# Substitutions in a minibinder against a Bacteroidales DUF4406 protein

The starting design is a helical minibinder of 94 residues that sits against the C-terminal region of its target, a DUF4406 domain-containing protein from Bacteroidales.

Target sequence: MNKKIYISGAIAHYDMDERKAAFKAAEERLKAKGYHPINPFNNGLPQPGDWRKHMKVDIGLLLQCDYIYMLKDWWVSKGAKLELDVATSCGIQPVFEEEERKTCCICGKEIEGMGNNPYPVRTEGRCCRYCNYTVVLPERIRLSKQDRYEQGKTDD

Starting design: MSLIDKILDVAQEIVKYVNNGEIDKAKKLAKKFYDKYTKKMSKKSLKELIKKELYETYREHAKKKGVNRSEEQIDKAAEEEADDIMFLLLLGNQ

Predicted structure:
């Protein structure tokens, strides 16, 4: 008998179609791991709909599960936090989605931790420590020297 | 030449040695510079001097490129690079 696992995560702060896709992707990953996933988007209620009716039905579904699967960013959701509190109080075991590791926006390699600010080499993303020292920092120093020269603050 | 200009010049050379794998040369240069010019300043004062210059550089560069960045984003970027430059300057005194 497959272990039932309830998928919990943020809905209200995101585009609805994107959240449906994220929950569906989690459902497929959990099926592949041998779970029987319970996806609250399939709870039979209208979407959008009454938050309180959704929570009552969804908590009912949760209480029938052995596990609760917490999607990343769950901490921004009042509903997901409530569901986790219910789960832990009722002996339902939490499983947390691992955060995907970030990739360096300059070299494409995996970043450990939060990464480094790539500005001005890139305007978006994070960079690894290697690219920070080999690309970003040299460029920042060069620009600082150039600005001071252009303002008449240095002799060359 | 102002102290900040000397710092930027030496930081450029130190980072070049580090990136070429010449760590002993980087440490020697950092120690010579620190002992000669900066060891009588507190680390806090030295970092703030460097951060101020980097803040203005980022702010002007963002304006020049038309990139919309908040004052908080610019301050954070300047702080992070000032930390990196402090790391280079203190490499020989770790």
């Amino acid at each position: 008998m497959n272990k039932k696992i309830y998928i919990s995560g943020a809905i209200a702060h995101y585009d609805m179609d994107e959240r449906k896709a994220a929950f569906k992707a989690a459902e497929e990953r959990l099926k592949a791991k041998g779970y029987h996933p319970i996806n609250p988007f399939n709870n039979g209620l209208p979407q959008p709909g009454d938050w309180r009716k959704h929570m009552k039905v969804d908590i009912g579904l949760l209480l029938q599960c052995d596990y609760i699967y917490m999607l990343k960013d769950w901490w921004v959701s009042k509903g997901a936090k409530l569901e986790l509190d219910v789960a832990t109080s009722c002996g339902i075991q939490p499983v947390f989605e691992e955060e995907e590791r970030k990739t360096c926006c300059i070299c494409g390699k995996e970043i450990e931790g939060m990464g480094n600010n790539p500005y001005p080499v890139r305007t978006e993303g994070r960079c690894c420590r290697y690219c920070n020292y080999t690309v970003v920092l040299p460029e920042r120093i060069r620009l600082s020297k150039q600005d001071r020269y252009e303002q008449g603050k240095t002799d060359d | 030449m102002s102290l900040i200009d000397k710092i930027l010049d030496v930081a450029q050379e130190i980072v070049k040695y580090v990136n070429n794998g010449e760590i002993d040369k980087a440490k020697k240069l950092a120690k010579k510079f620190y002992d000669k010019y900066t060891k009588k300043m507190s680390k806090k004062s030295l970092k703030e001097l460097i951060k101020k210059e980097l803040y203005e550089t980022y702010r002007e560069h963002a304006k020049k490129k038309g990139v919309n960045r908040s004052e908080e984003q610019i301050d954070k970027a300047a702080e992070e690079e000032a930390d990196d430059i402090m790391f280079l300057l203190l490499l020989g005194n770790q």

All structures and outcomes here are computed, so read every effect on binding as a prediction.

On binder helix 1, Leu8 lies against target Ile141, Ser144 and Lys145, while Asp5 and Asp9 form salt bridges with target Arg148 and Lys145. Helix 3 sets Thr57, Tyr58 and His61 across a surface that includes target Tyr119, Arg140 and Leu143. Helix 4 brings Glu81 to target Arg140 and Asp84 to target Asn132 and Tyr133. Throughout, residues numbered above 100 are the target's, and the rest are the binder's. Each trial is compared with the working design, the best variant up to that point.

## E60N

What happens when Glu60 on helix 3 becomes a shorter, neutral asparagine? E60N is predicted to be advantageous. Glu60 only grazes target Asp147 and Gln151, whereas Asn60 rests against Asp147 and hydrogen bonds to it. The likely benefit is that an amide can donate a hydrogen bond to a carboxylate that glutamate would repel. Nearby, His61 gains a hydrogen bond to target Tyr119. E60N joins the working design.

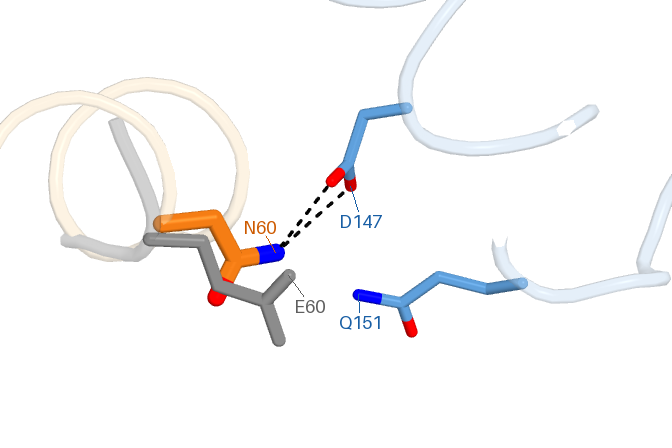
E60N is shown with target Asp147 and Gln151, the old side chain in gray, the new one in orange and the target residues in blue. These views use one predicted model apiece and draw its polar contacts as dashes; the text follows the consensus of the predictions, so the two can differ.

## I85V

Does it matter if Ile85 on helix 4 loses one carbon? I85V scores below the working design and is dropped. Neither side chain touches the target steadily, and a new contact between Gln12 and target Lys145 does not explain the decline. Perhaps isoleucine better supports the binder's own fold.

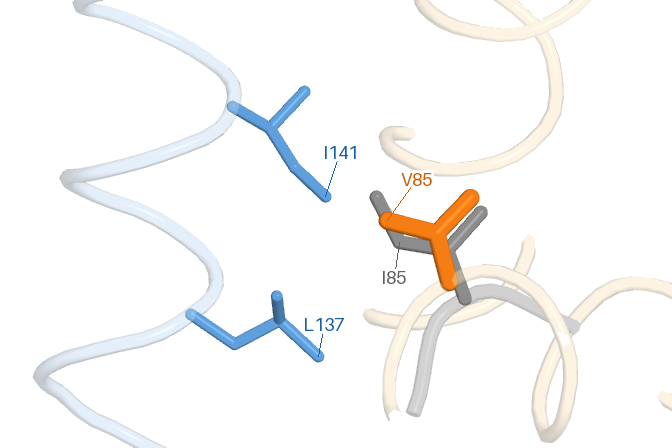
I85V is shown with target Leu137 and Ile141.

## D5E/N19L

Can helix 1 take a longer acid at position 5 together with a leucine at 19? D5E/N19L is predicted to be severely damaging and is set aside. In the working design, Asp5 pairs with target Arg148, and Asn19 lies against Thr134 while hydrogen bonding to the backbone of Tyr133. A leucine side chain cannot make that bond. However, the variant cannot be placed reliably on the target, so its contacts are unknown, and neither substitution can be singled out.

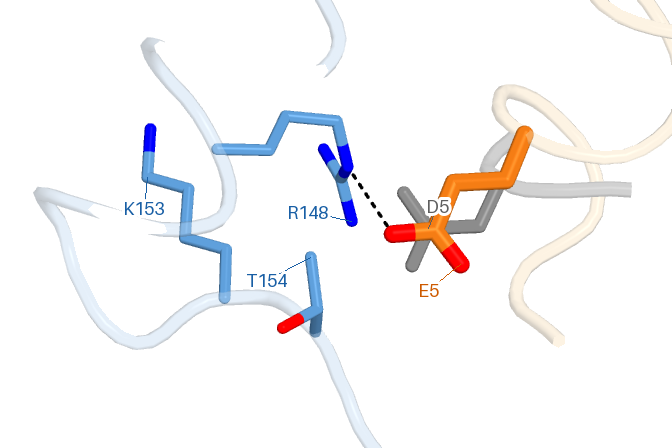
D5E is shown with target Arg148, Lys153 and Thr154.

## L54A/E81T

What comes of shrinking both Leu54 on helix 3 and Glu81 on helix 4? L54A/E81T scores far above the working design. Position 54 only brushes target Ser144, before and after. Where Glu81 leans on target Arg140, Thr81 hydrogen bonds to it, and Arg69 gains a hydrogen bond to the backbone of target Thr123. A short hydroxyl side chain may fit better beside Arg140, or alanine may let the helices settle differently. The credit cannot be divided, and both are carried forward.

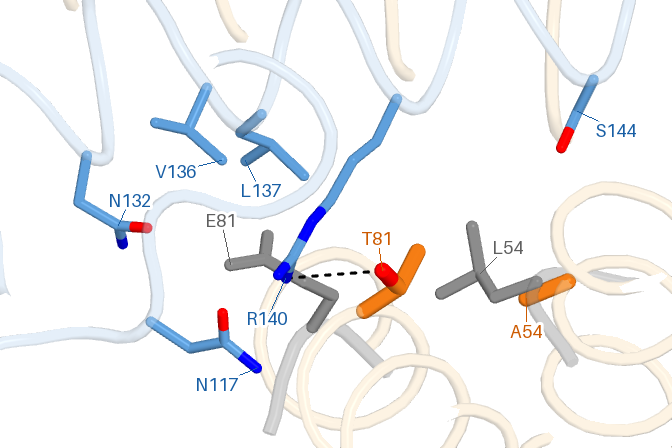
L54A/E81T is shown with target Asn117, Asn132, Val136, Leu137, Arg140 and Ser144.

## F87M

Does position 87 on helix 4 need its aromatic ring? F87M is predicted to be tolerated, with no clear gain. Methionine lies against target Tyr133 as phenylalanine does, suggesting that either nonpolar side chain can serve. The working design keeps Phe87.

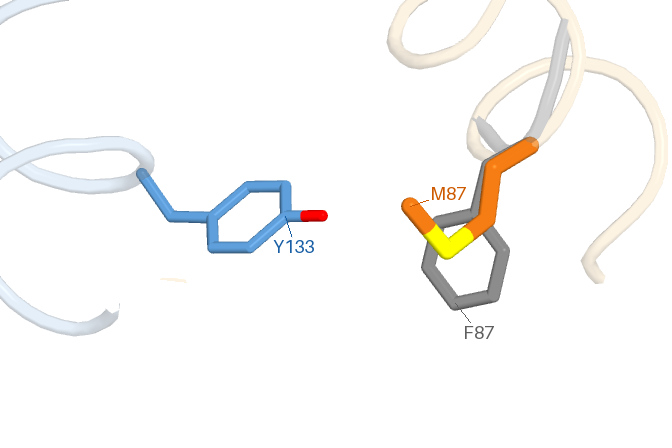
F87M is shown with target Tyr133, the old binder overlaid on the new pose.

## V15W

How does tryptophan fare in place of Val15 on helix 1? V15W scores below the working design. Valine skims target Tyr133, Leu137, Pro138 and Ile141. Tryptophan reaches Thr134 and Pro138 and hydrogen bonds to the backbone of Tyr133, but Asn19 loses its own hold on Tyr133 and Thr134, and Thr81 loses its hydrogen bond to Arg140. The large ring seems to gain contacts at a neighbor's expense, and Val15 stays.

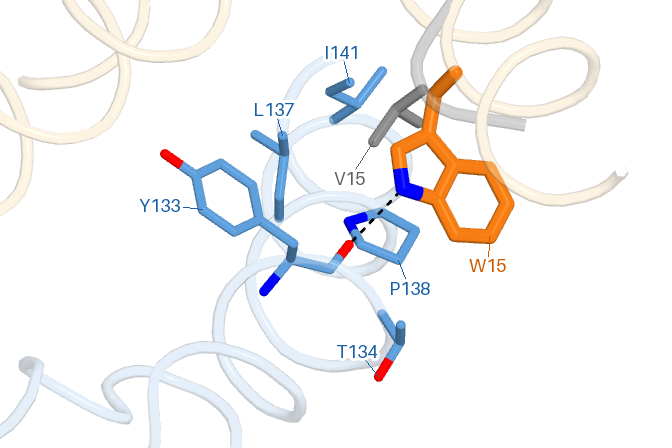
V15W is shown with target Tyr133, Thr134, Leu137, Pro138 and Ile141.

## E53Y/R69V

What if Glu53 on helix 3 and Arg69 in the following loop both give up their charges? E53Y/R69V is predicted to be damaging and is not kept. Tyr53 still touches target Arg148, without the salt bridge, and Val69 still touches Tyr119, without the hydrogen bond to the backbone of Thr123. Asp5 also stops resting against Arg148, and Glu80 loses a hydrogen bond to Asn117. Either substitution could be responsible.

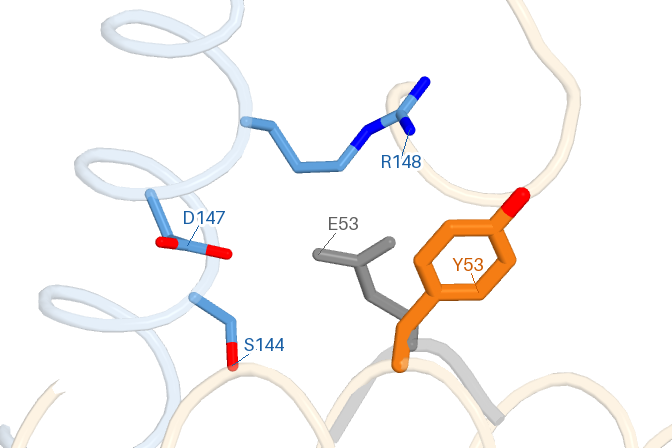
E53Y is shown with target Ser144, Asp147 and Arg148.

## M1L/E53Y

Does the same tyrosine behave differently alongside a leucine at the binder's N terminus? M1L/E53Y also scores below the working design, which stands. Met1 has a backbone hydrogen bond to target Asp155, while Leu1 makes no lasting contact. Tyr53 again meets Arg148 without a salt bridge, and Asp5 again loses its packing there. The repetition suggests that the ring disturbs the arrangement around Arg148, although E53Y is not tested alone.

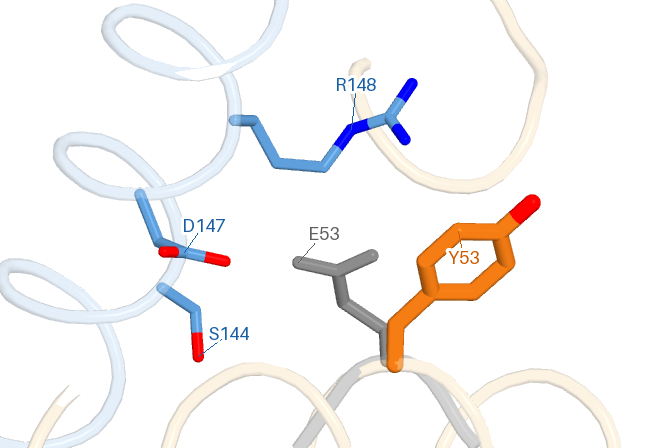
E53Y is shown in this variant beside target Ser144, Asp147 and Arg148.

## A11L/E80Y

What do larger side chains do at position 11 on helix 1 and position 80 on helix 4? The prediction for A11L/E80Y is damaging, and the pair is dropped. Leu11 settles against target Ile141, which alanine hardly reaches. Tyr80 stays beside Asn117 but lacks glutamate's hydrogen bond to it and its salt bridge with Arg140. Thr57, His61 and Asp84 lose hydrogen bonds too. The added nonpolar contact apparently fails to repay these polar losses.

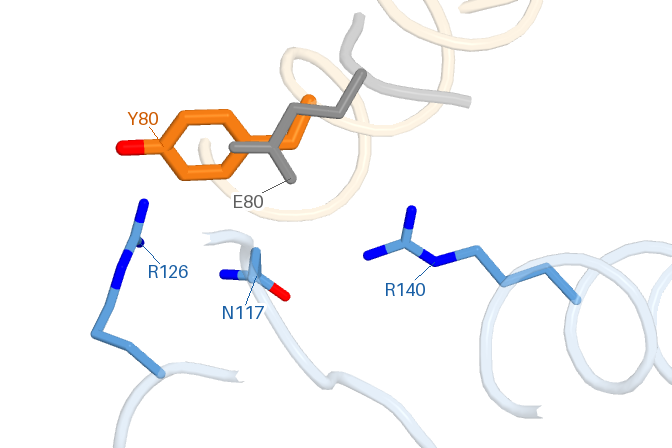
E80Y is shown with target Asn117, Arg126 and Arg140.

## N19K/T81Y

How does the interface respond to lysine at 19 and tyrosine at 81? N19K/T81Y scores far below the working design and is discarded. Lys19 hydrogen bonds to the target backbone at Thr134 instead of Tyr133. Tyr81 lies across Leu137 and Arg140 and exchanges threonine's hydrogen bond to Arg140 for one to Ser144. Meanwhile, Thr57 loses its bond to Ser144 and Glu80 its salt bridge with Arg140. The ring may be displacing these partners, though Lys19 could share the blame.

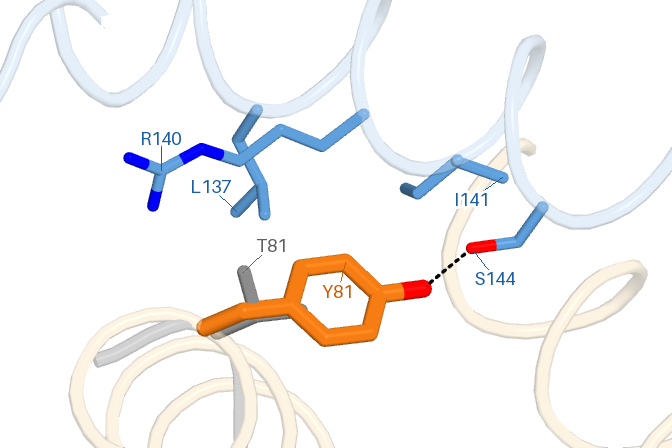
T81Y is shown with target Leu137, Arg140, Ile141 and Ser144.

## L8F/E53V

What about phenylalanine at position 8 on helix 1, paired with valine at 53? L8F/E53V is predicted to be tolerated, scoring about level with the working design, and is not adopted. Phe8 keeps leucine's contacts with target Ser144 and Lys145 and adds Ile141. Val53 touches Arg148, giving up the salt bridge but also removing a negative charge close to Asp147. Those effects may cancel, or Phe8 may be masking a loss.

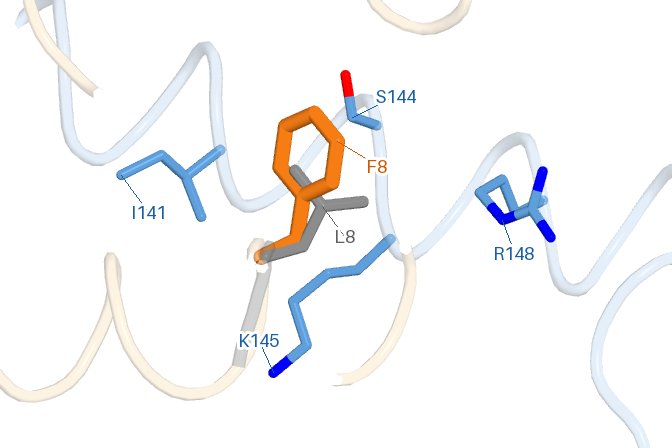
L8F is shown with target Ile141, Ser144, Lys145 and Arg148.

## L8F

What, then, does L8F do alone? It scores about the same as the working design, so Leu8 remains. The ring again covers target Ser144 and Lys145, this time extending to Arg148. Since Phe8 brings no evident gain, Val53 probably costs little. The missing salt bridge is therefore unlikely to explain the Tyr53 results by itself, leaving tyrosine's bulk or its companion substitutions as candidates.

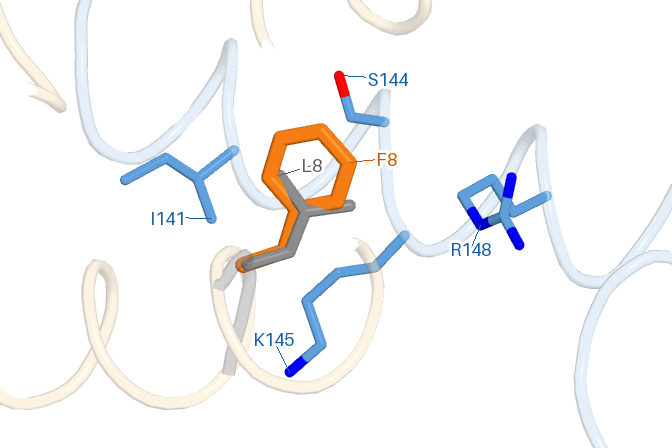
L8F alone is shown with target Ile141, Ser144, Lys145 and Arg148.

## E80L

Can leucine stand in for Glu80 on helix 4? E80L is predicted to be damaging. Leu80 keeps contact with target Asn117 but can neither hydrogen bond to it nor pair with Arg140. Hydrogen bonds from Thr81 to Arg140 and from Asp84 to Tyr133 also disappear. This single substitution agrees with the Tyr80 variant in suggesting that the site favors a carboxylate, and Glu80 is retained.

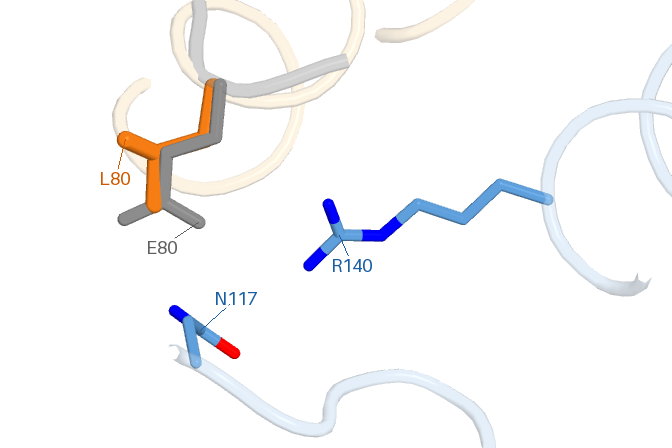
E80L is shown with target Asn117 and Arg140.

## E56I/T57F

What follows when adjacent polar residues on helix 3 turn hydrophobic? E56I/T57F scores far below the working design and is rejected. Ile56 loses glutamate's salt bridge with target Lys153 and finds no steady partner. Phe57 lies against Leu143, Ser144 and now Asp147, but lacks threonine's hydrogen bond to Ser144. Asn60 also loses its hold on Asp147, plausibly because the ring intrudes. The cost of each substitution cannot be separated.

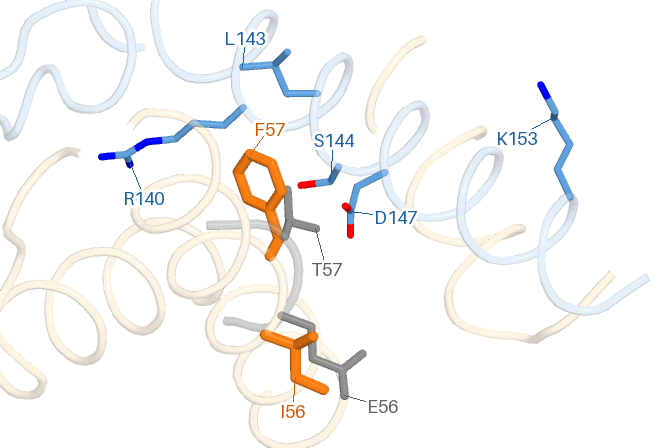
E56I/T57F is shown with target Arg140, Leu143, Ser144, Asp147 and Lys153.

## K76D

What does reversing the charge at position 76 on helix 4 do? K76D is predicted to be advantageous. Lys76 has no stable contact with the target, whereas Asp76 forms a salt bridge with Arg126 and a hydrogen bond to Asn117. Glu80 gives up its bond to the Asn117 side chain and gains one to Asn116. An acid probably suits this spot because it attracts an arginine that lysine would repel. K76D enters the working design.

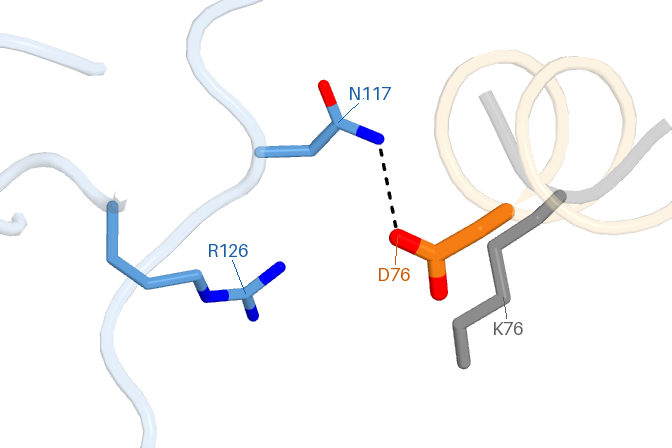
K76D is shown with target Asn117 and Arg126.

## L54A/E60N/K76D/E81T

The best design of the series carries L54A/E60N/K76D/E81T. It scores far above the starting design, and its interface is predicted with confidence.

Final design: MSLIDKILDVAQEIVKYVNNGEIDKAKKLAKKFYDKYTKKMSKKSLKELIKKEAYETYRNHAKKKGVNRSEEQIDDAAEETADDIMFLLLLGNQ

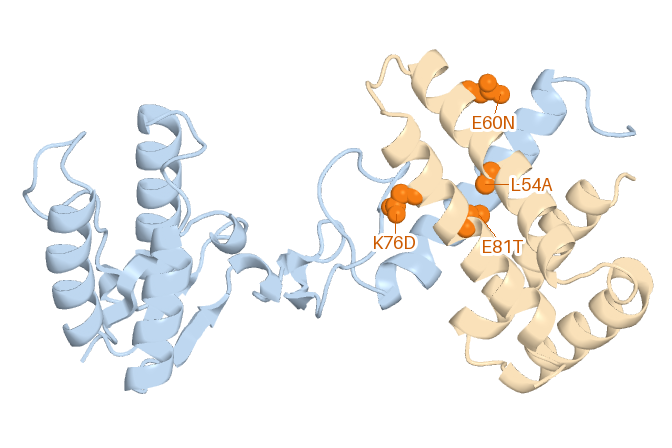
The final complex is shown with the target in pale blue, the binder in pale orange and the side chains of L54A/E60N/K76D/E81T as orange spheres.

What does this target want from a binder? The predictions favor polar side chains matched to its charged surface. On helix 4, that means acids at 76 and 80 for target Arg126 and Arg140, and a small hydroxyl at 81, tested together with alanine at 54. Asp84, never varied, ties this helix to Asn132 and Tyr133. On helix 3, they favor a neutral amide at 60 facing Asp147, along with keeping Glu56 for Lys153 and Thr57 for Ser144. Tyr58, His61 and the loop residue Arg69 gather around target Tyr119.

On helix 1, the modeled interface rests on acids at 5 and 9 for Arg148 and Lys145, a nonpolar residue at 8, and Asn19 for the backbone of Tyr133. There is some latitude in the design: phenylalanine serves at 8, methionine at 87 and probably valine at 53.

The predictions argue against making Glu80 hydrophobic, trimming Ile85 or placing tryptophan at 15. Paired substitutions also cast doubt on aromatic rings at 53, 57 and 81. Against this target, added bulk tends to score poorly when it comes at the cost of existing hydrogen bonds.